User: The target is a CopG family transcriptional regulator from Exiguobacterium: MSNAKKRISLTIDADLDQVITERAKQIGIPKSALVTFATSLFLNQLRAEEVLSGDTNAIYQVIRKDYELLTSVDNLDK

The starting binder is a 90-residue minibinder: SMDDIIDQAEKNMSTMVNILGAYSDFDDELEKLKNKVVEKLRNEKDDKKAARKIIRINREMVSILLKPPPDNADKYAKKFIAFLADILAQ

Structure prediction before any mutation:
């Protein structure tokens, strides 16, 4: 299979851009790599949850569980 | 298909291994464990069991990404090694 890469342009909130720029710098990877990785993780999580649950509400389950992870006291209340 | 889900999980784990290996001496051990975990996922005949493991693996990777890298990146590499070893034991 072809290993083609595509360029895309995004328009995002300035606050979001600041967060992903800072996080990419902290991790030591390009901002585009962080966006790609986060998107790939989210979509893989959605597909895995659909296999496990088998219902039409899988996207809500993924979003809720990721929100709980992101809002843990140690990571987001700072 | 389940094979496609596992393929993407492998790519995601490879990215995490590369991130952790850039800051530690454990890049070879991480790669070896990742390959064993991927093999276990591909050999799992119960798709729900494989999906459950992928969900756990993805959550572990997200939790590592949410924290700033510590001064000693070996800590997170060792943590991910221990996590992957636990996945293999199940």
């Amino acid at each position: 299979m072809s290993n083609a890469k595509k360029r895309i342009s995004l328009t995002i909130d300035a606050d979001l851009d600041q967060v992903i720029t800072e996080r990419a710098k902290q991790i030591g990877i390009p901002k585009s790599a962080l966006v790609t990785f986060a998107t790939s993780l989210f979509l893989n999580q959605l597909r895995a949850e659909e296999v496990l649950s088998g219902d039409t509400n899988a996207i809500y389950q993924v979003i809720r569980k990721d929100y709980e992870l992101l809002t843990s006291v140690d990571n987001l209340d700072k | 298909s389940m094979d496609d889900i596992i393929d993407q999980a492998e790519k995601n784990m490879s990215t995490m291994v590369n991130i952790l290996g850039a800051y530690s001496d454990f890049d070879d051990e991480l790669e070896k464990l990742k390959n064993k975990v991927v093999e276990k996922l591909r050999n799992e005949k119960d798709d729900k069991k494989a999906a459950r493991k992928i969900i756990r693996i993805n959550r572990e990777m997200v939790s590592i990404l949410l924290k700033p890298p510590p001064d000693n990146a070996d800590k997170y590499a060792k943590k991910f090694i221990a996590f992957l070893a636990d996945i293999l034991a199940q």

Where do they meet?

Expert: On a mostly helical surface of the target. Binder helix 1 runs past the target's I27, I29, F37, S40, N44 and R47. Helix 3 lies against target L41, Q45, A48, E49, V51 and L52, and the loop after it reaches target Q26. All structures and binding effects here are computed, and none has been tested by experiment.

User: What does M2Y+N12S+A51W do to the binder?

Expert: It ranks far lower than the starting sequence. No reliable pose emerges, so only the old contacts offer clues. Binder M2 and A51 sit against target V51, with A51 also meeting A48, while binder N12 hydrogen bonds to target S40 and touches F37 and L41. Tryptophan may be too bulky for its spot, and serine too short.

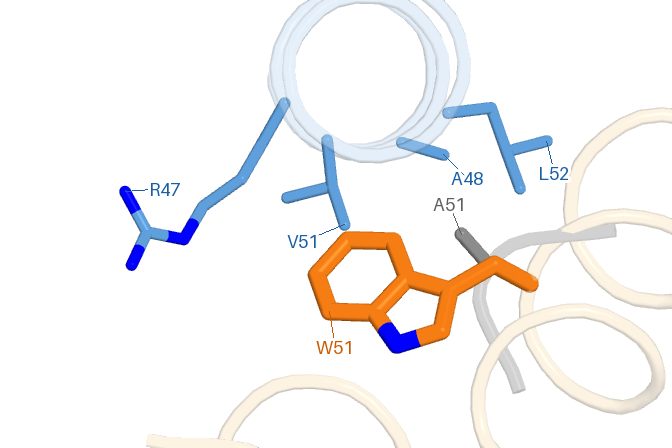
A51W near target A48, V51 and L52, with the old side chain gray, the new one orange and target residues blue. Throughout, dashed lines are the polar contacts of just the one model drawn; only those that persist from model to model count as bonds in the text.

User: And Y23M+A51I+R59Y+L65R?

Expert: This design ranks lower. Binder M23 cannot make tyrosine's hydrogen bond to the target's I27 backbone, and Y59 trades a salt bridge with target E49 for a hydrogen bond to Q45. Binder I51 keeps alanine's partners, but R65 only grazes target F37, where leucine fits snugly. A charge beside that ring is one plausible cost among several.

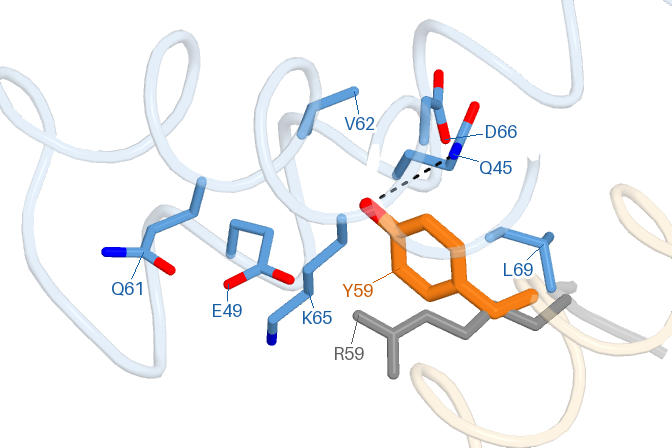
R59Y amid target Q45, E49, K65 and D66.

User: How about I5V+F26H+L33K+I81L?

Expert: The ranking is essentially unchanged. Binder V5 keeps the backbone hydrogen bond to target N44 and the contact with R47, and adds A48. The other substituted positions have no lasting contact with the target, which may explain their tolerance.

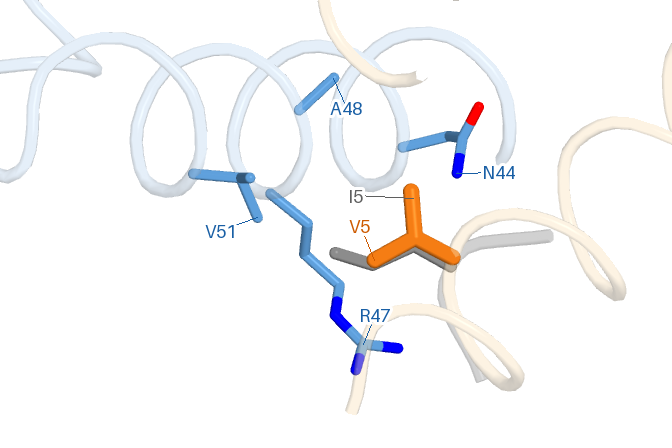
I5V beside target N44, R47 and A48.

User: What happens with Q8E+M16F?

Expert: It ranks about level with the parent sequence. Binder E8 exchanges a hydrogen bond to target S40 for one to N44 and a salt bridge with R47. Binder F16 meets target F37 as methionine does, but binder N12 and I19 lose that ring. Gains and losses may cancel.

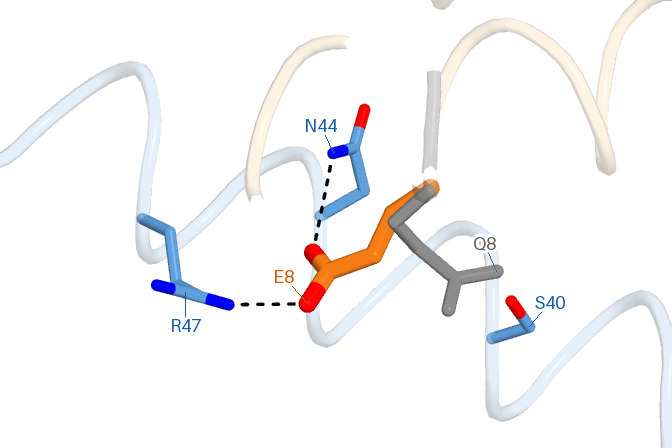
Q8E with target S40, N44 and R47.

User: And T15L+I19V?

Expert: That pair ranks lower. Binder L15 still touches target F37, but the shorter V19 leaves it and hardly reaches I27 and I29, suggesting that this hydrophobic patch is underfilled. Binder Q8 and N12 also lose their hydrogen bonds to target S40.

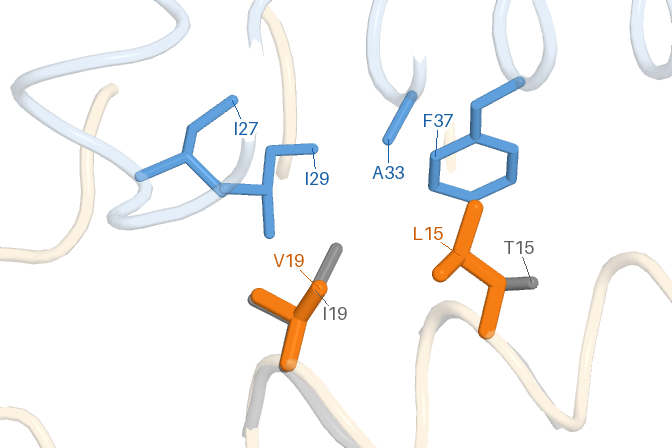
T15L and I19V facing target I27, I29 and F37.

User: What about Q8E+I19F?

Expert: It ties, roughly, with the parent sequence. Binder E8 again pairs with target R47. Binder F19 keeps target I29 and F37, though both it and binder Y23 let go of I27. Position 19 seems to accept a larger hydrophobic side chain more readily than a smaller one.

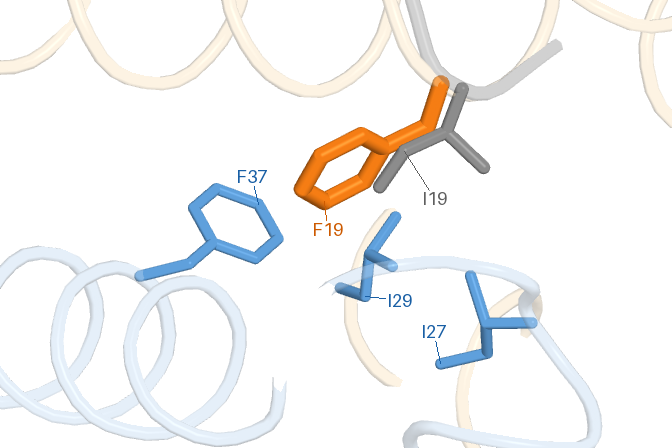
I19F beside target I27, I29 and F37.

User: How does I5K+R59E fare?

Expert: It ranks lower. Binder K5 keeps the backbone bond to target N44 but brings a positive charge close to R47. Binder E59 loses the salt bridge with target E49 and only brushes Q45. Either charge change could be responsible.

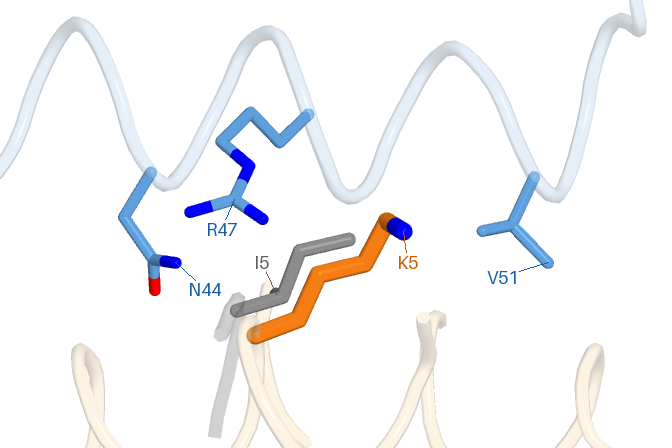
I5K near target N44, R47 and V51.

User: And R59Q+K67T+P68F+P69K?

Expert: This one ranks higher and becomes the parent sequence. Binder Q59 gives up the salt bridge with target E49 but also removes a positive charge near target K65. Binder T67 stays marginal to target R23, and K69 loosens the contact with Q26. Binder F68 gains a backbone hydrogen bond to target R23 and rests against I27, which binder I19 and Y23 no longer lean on. Replacing the rigid prolines may let the loop settle onto the target, although no substitution is isolated.

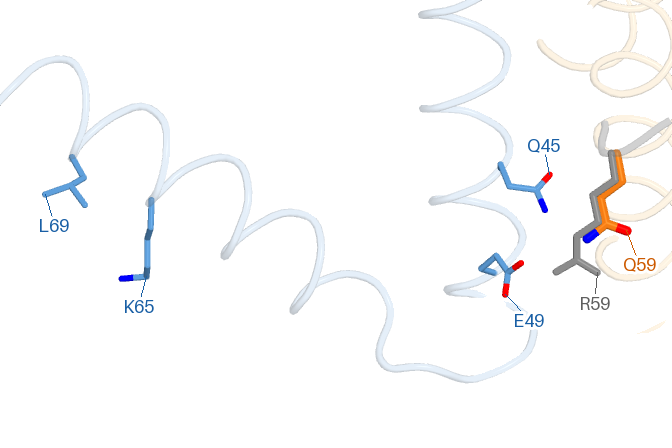
R59Q among target Q45, E49, K65 and L69.

User: What does L65M+P70S do on that background?

Expert: The ranking hardly moves, so neither substitution is kept. Binder M65 reproduces leucine's contacts with target R23, I27 and F37. Binder S70 has the amide hydrogen that proline lacks and forms a backbone-to-backbone hydrogen bond with target Q26, yet that brings no evident benefit here.

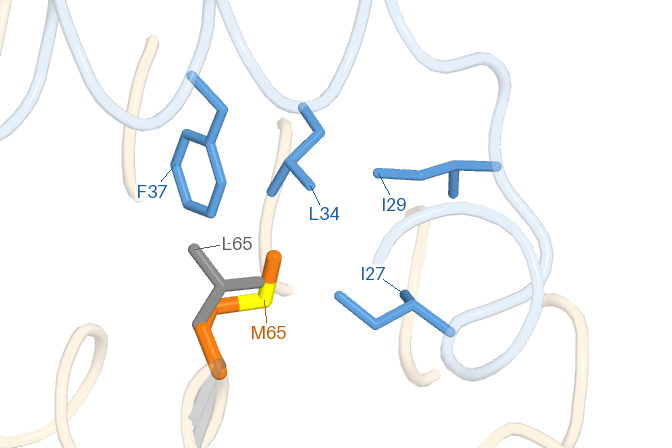
L65M near target I27, L34 and F37, with the old binder overlaid on the new pose.

User: And F68M+P70K?

Expert: It ranks higher, and both substitutions join the parent sequence. Binder M68 keeps the backbone bond to target R23 while releasing I27, and K70 bonds backbone to backbone with target Q26. Binder Y23 now meets target G28, and binder K69 meets Q26. Those gains also appear with L65M+P70S, so the contacts alone do not explain the improvement.

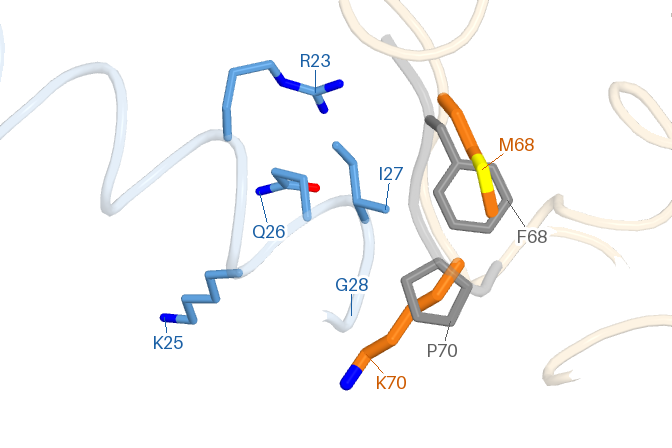
F68M and P70K by target R23, Q26 and I27, with the old binder overlaid on the new pose.

User: What about K48N+R52K+I55M+Q59R?

Expert: There is no clear change in rank. Binder N48 and K52 still lie against target L52. Binder M55 loses L52 but adds a backbone hydrogen bond to target Q45, and R59 forms a salt bridge with target D66. Arginine's harmless return hints that R59Q is not the main source of the earlier gain.

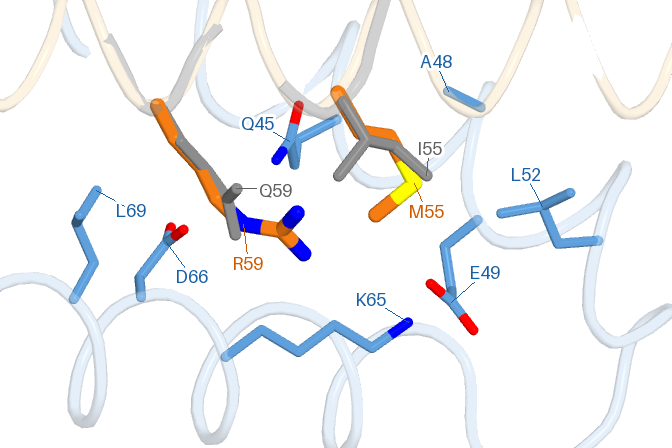
I55M and Q59R near target Q45, A48, L52 and D66.

User: And T15I+K69D?

Expert: It ranks alongside the parent sequence. Binder I15 touches target F37 as threonine does, while D69 drifts to the edge of target Q26. Even with its charge reversed, position 69 appears to matter little.

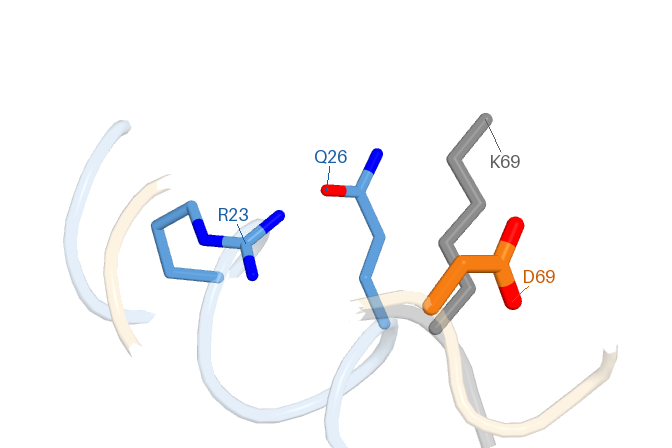
K69D beside target R23 and Q26.

User: How does I5L+Q8M+M16F+M68V compare?

Expert: It ranks lower. Binder L5 keeps its contacts and V68 its backbone bond to target R23, but M8 replaces a hydrogen bond to target S40 with nonpolar contact along S40, L43 and N44. Binder F16 is again accompanied by I19 losing target F37, perhaps through crowding. Binder M61 also loses target L41.

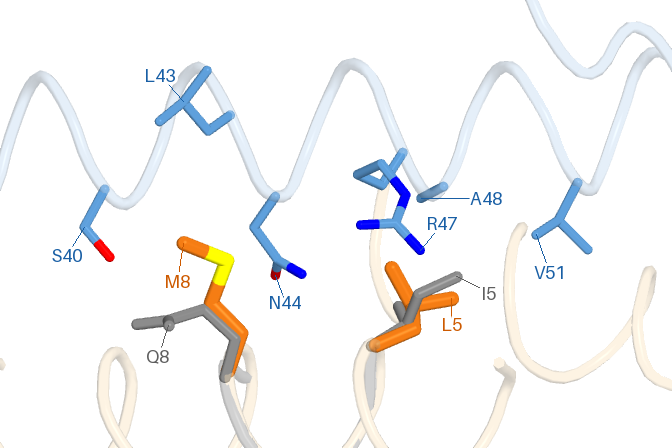
I5L and Q8M along target S40, L43, N44 and R47.

User: And I5R+I19V+K48M+R52M?

Expert: The design ranks lower. Binder R5 gains a salt bridge with target E50 and a hydrogen bond to R47's backbone, but sits near R47's positive charge. Binder V19 again falls short of target F37, while both new methionines keep target L52. Charge repulsion and thinner hydrophobic contact may outweigh the added bonds.

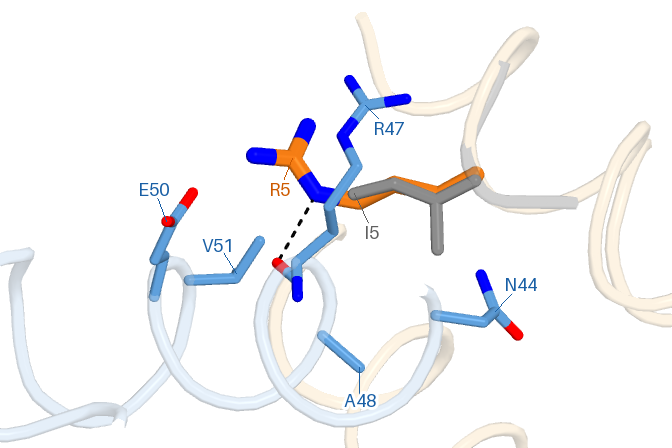
I5R with target N44, R47, E50 and V51.

User: What comes of K48Q+I55T+M61F+M68Q?

Expert: A lower rank. Binder Q48 adds a hydrogen bond to the target's V51 backbone, F61 reaches target F37 as well as L41, and Q68 keeps its bond to target R23. However, T55 only skims target A48, E49 and L52, where isoleucine sits firmly, so it may be too small and polar. Binder I5 and N12 lose contacts too.

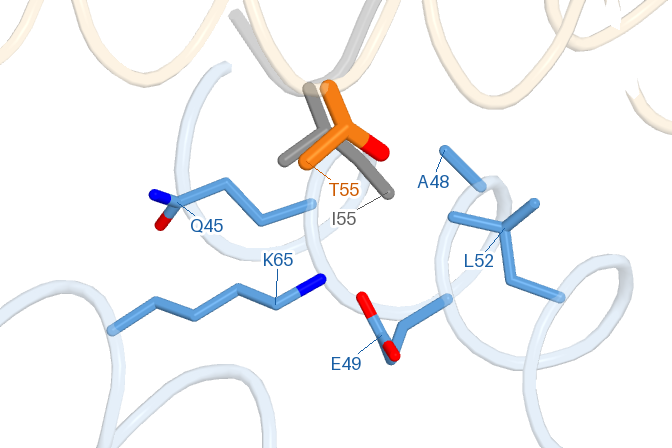
I55T facing target Q45, A48, E49 and L52.

User: And T15Y+A51D?

Expert: This pair ranks lower, despite a new salt bridge between binder D4 and target R47. Binder Y15 stays on target F37. Binder D51 loses target L52 and puts a carboxylate against A48 and V51, which probably costs it contact with water without supplying a polar partner.

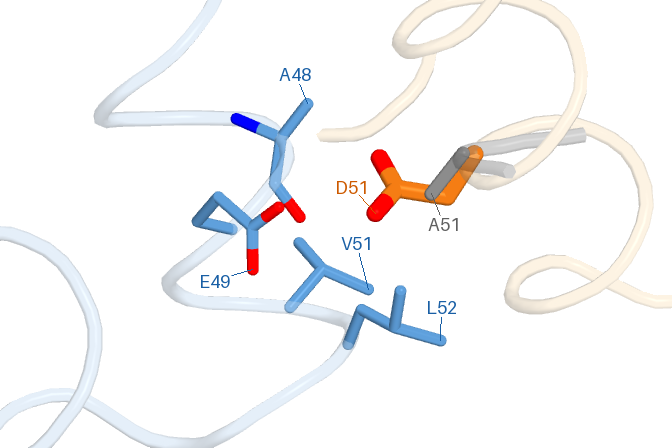
A51D against target A48, V51 and L52.

User: What about A51D+R52Q?

Expert: It ranks lower as well. Binder Q52 preserves the contact with target L52, while D51 again loses it, and binder N58 slips off target L41. Aspartate is the shared substitution in these two designs, making it the likelier cause.

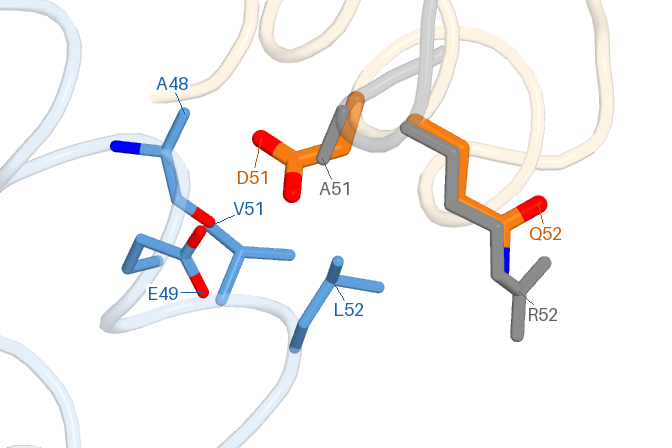
A51D and R52Q near target A48, V51 and L52.

User: And M2F+M16F+M68N+K70E?

Expert: That ranks far lower than the parent sequence. Binder F2 improves contact with target V51, but the loop comes loose: N68 loses the backbone bond to target R23, and E70 the one to Q26. F16 stays on target F37, while binder N12 and I19 lose it. Weakening both regions together may explain the size of the drop.

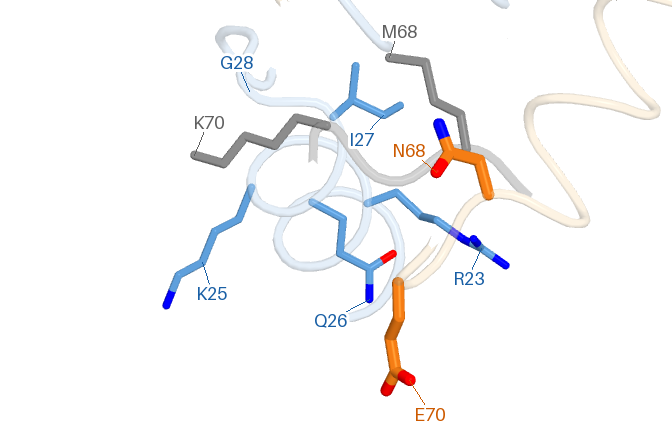
M68N and K70E near target R23, K25 and Q26.

User: How does M68E+K70T do?

Expert: It ranks lower. The backbone bonds to target R23 and Q26 both survive, and the only loss is binder L65's contact with target L34. Side-chain identity in the loop seems to matter in ways these contacts do not reveal.

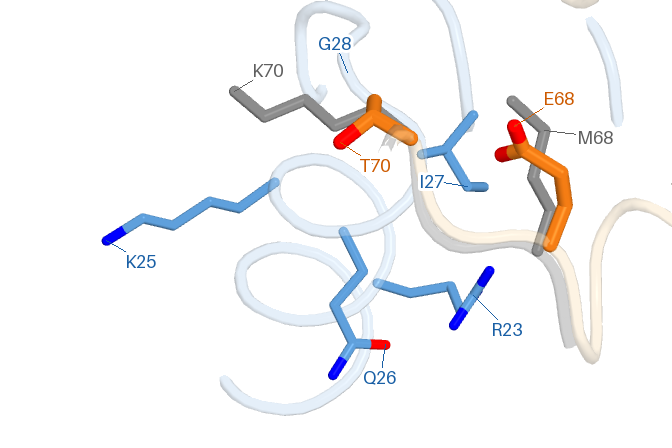
M68E and K70T beside target R23, Q26 and I27.

User: Which design is best overall, and what does this target want?

Expert: The best carries R59Q+K67T+P68M+P69K+P70K and ranks far higher than the start, with a confidently predicted interface: SMDDIIDQAEKNMSTMVNILGAYSDFDDELEKLKNKVVEKLRNEKDDKKAARKIIRINQEMVSILLTMKKDNADKYAKKFIAFLADILAQ

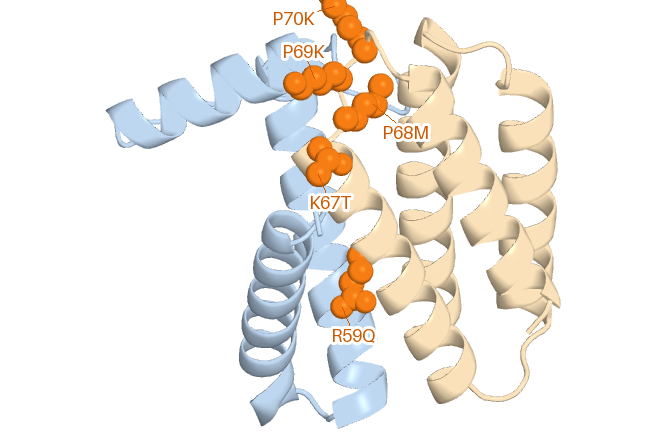
The final complex, with the target pale blue, the binder pale orange and side chains that differ from the start as orange spheres.

The predictions favor hydrophobic cover for target F37 and L41, supplied by binder M16, I19, M61 and L65. Position 19 appears to need at least isoleucine's bulk. Near target A48 and L52, they favor a small alanine at binder position 51 and a larger hydrophobic residue, isoleucine or methionine, at 55. Polar binder residues Q8, N12 and N58 provide hydrogen bonds to target S40, N44 and Q45, and glutamate is tolerated at 8.

In the binder loop, the predictions favor replacing the prolines and forming backbone bonds to target R23 and Q26, with M68 and K70 the best combination tried. They argue against positive charge at binder position 5, valine at 19, bulk or charge at 51, and glutamate at 68 or 70. Because every design changes several residues at once, these preferences remain inferences.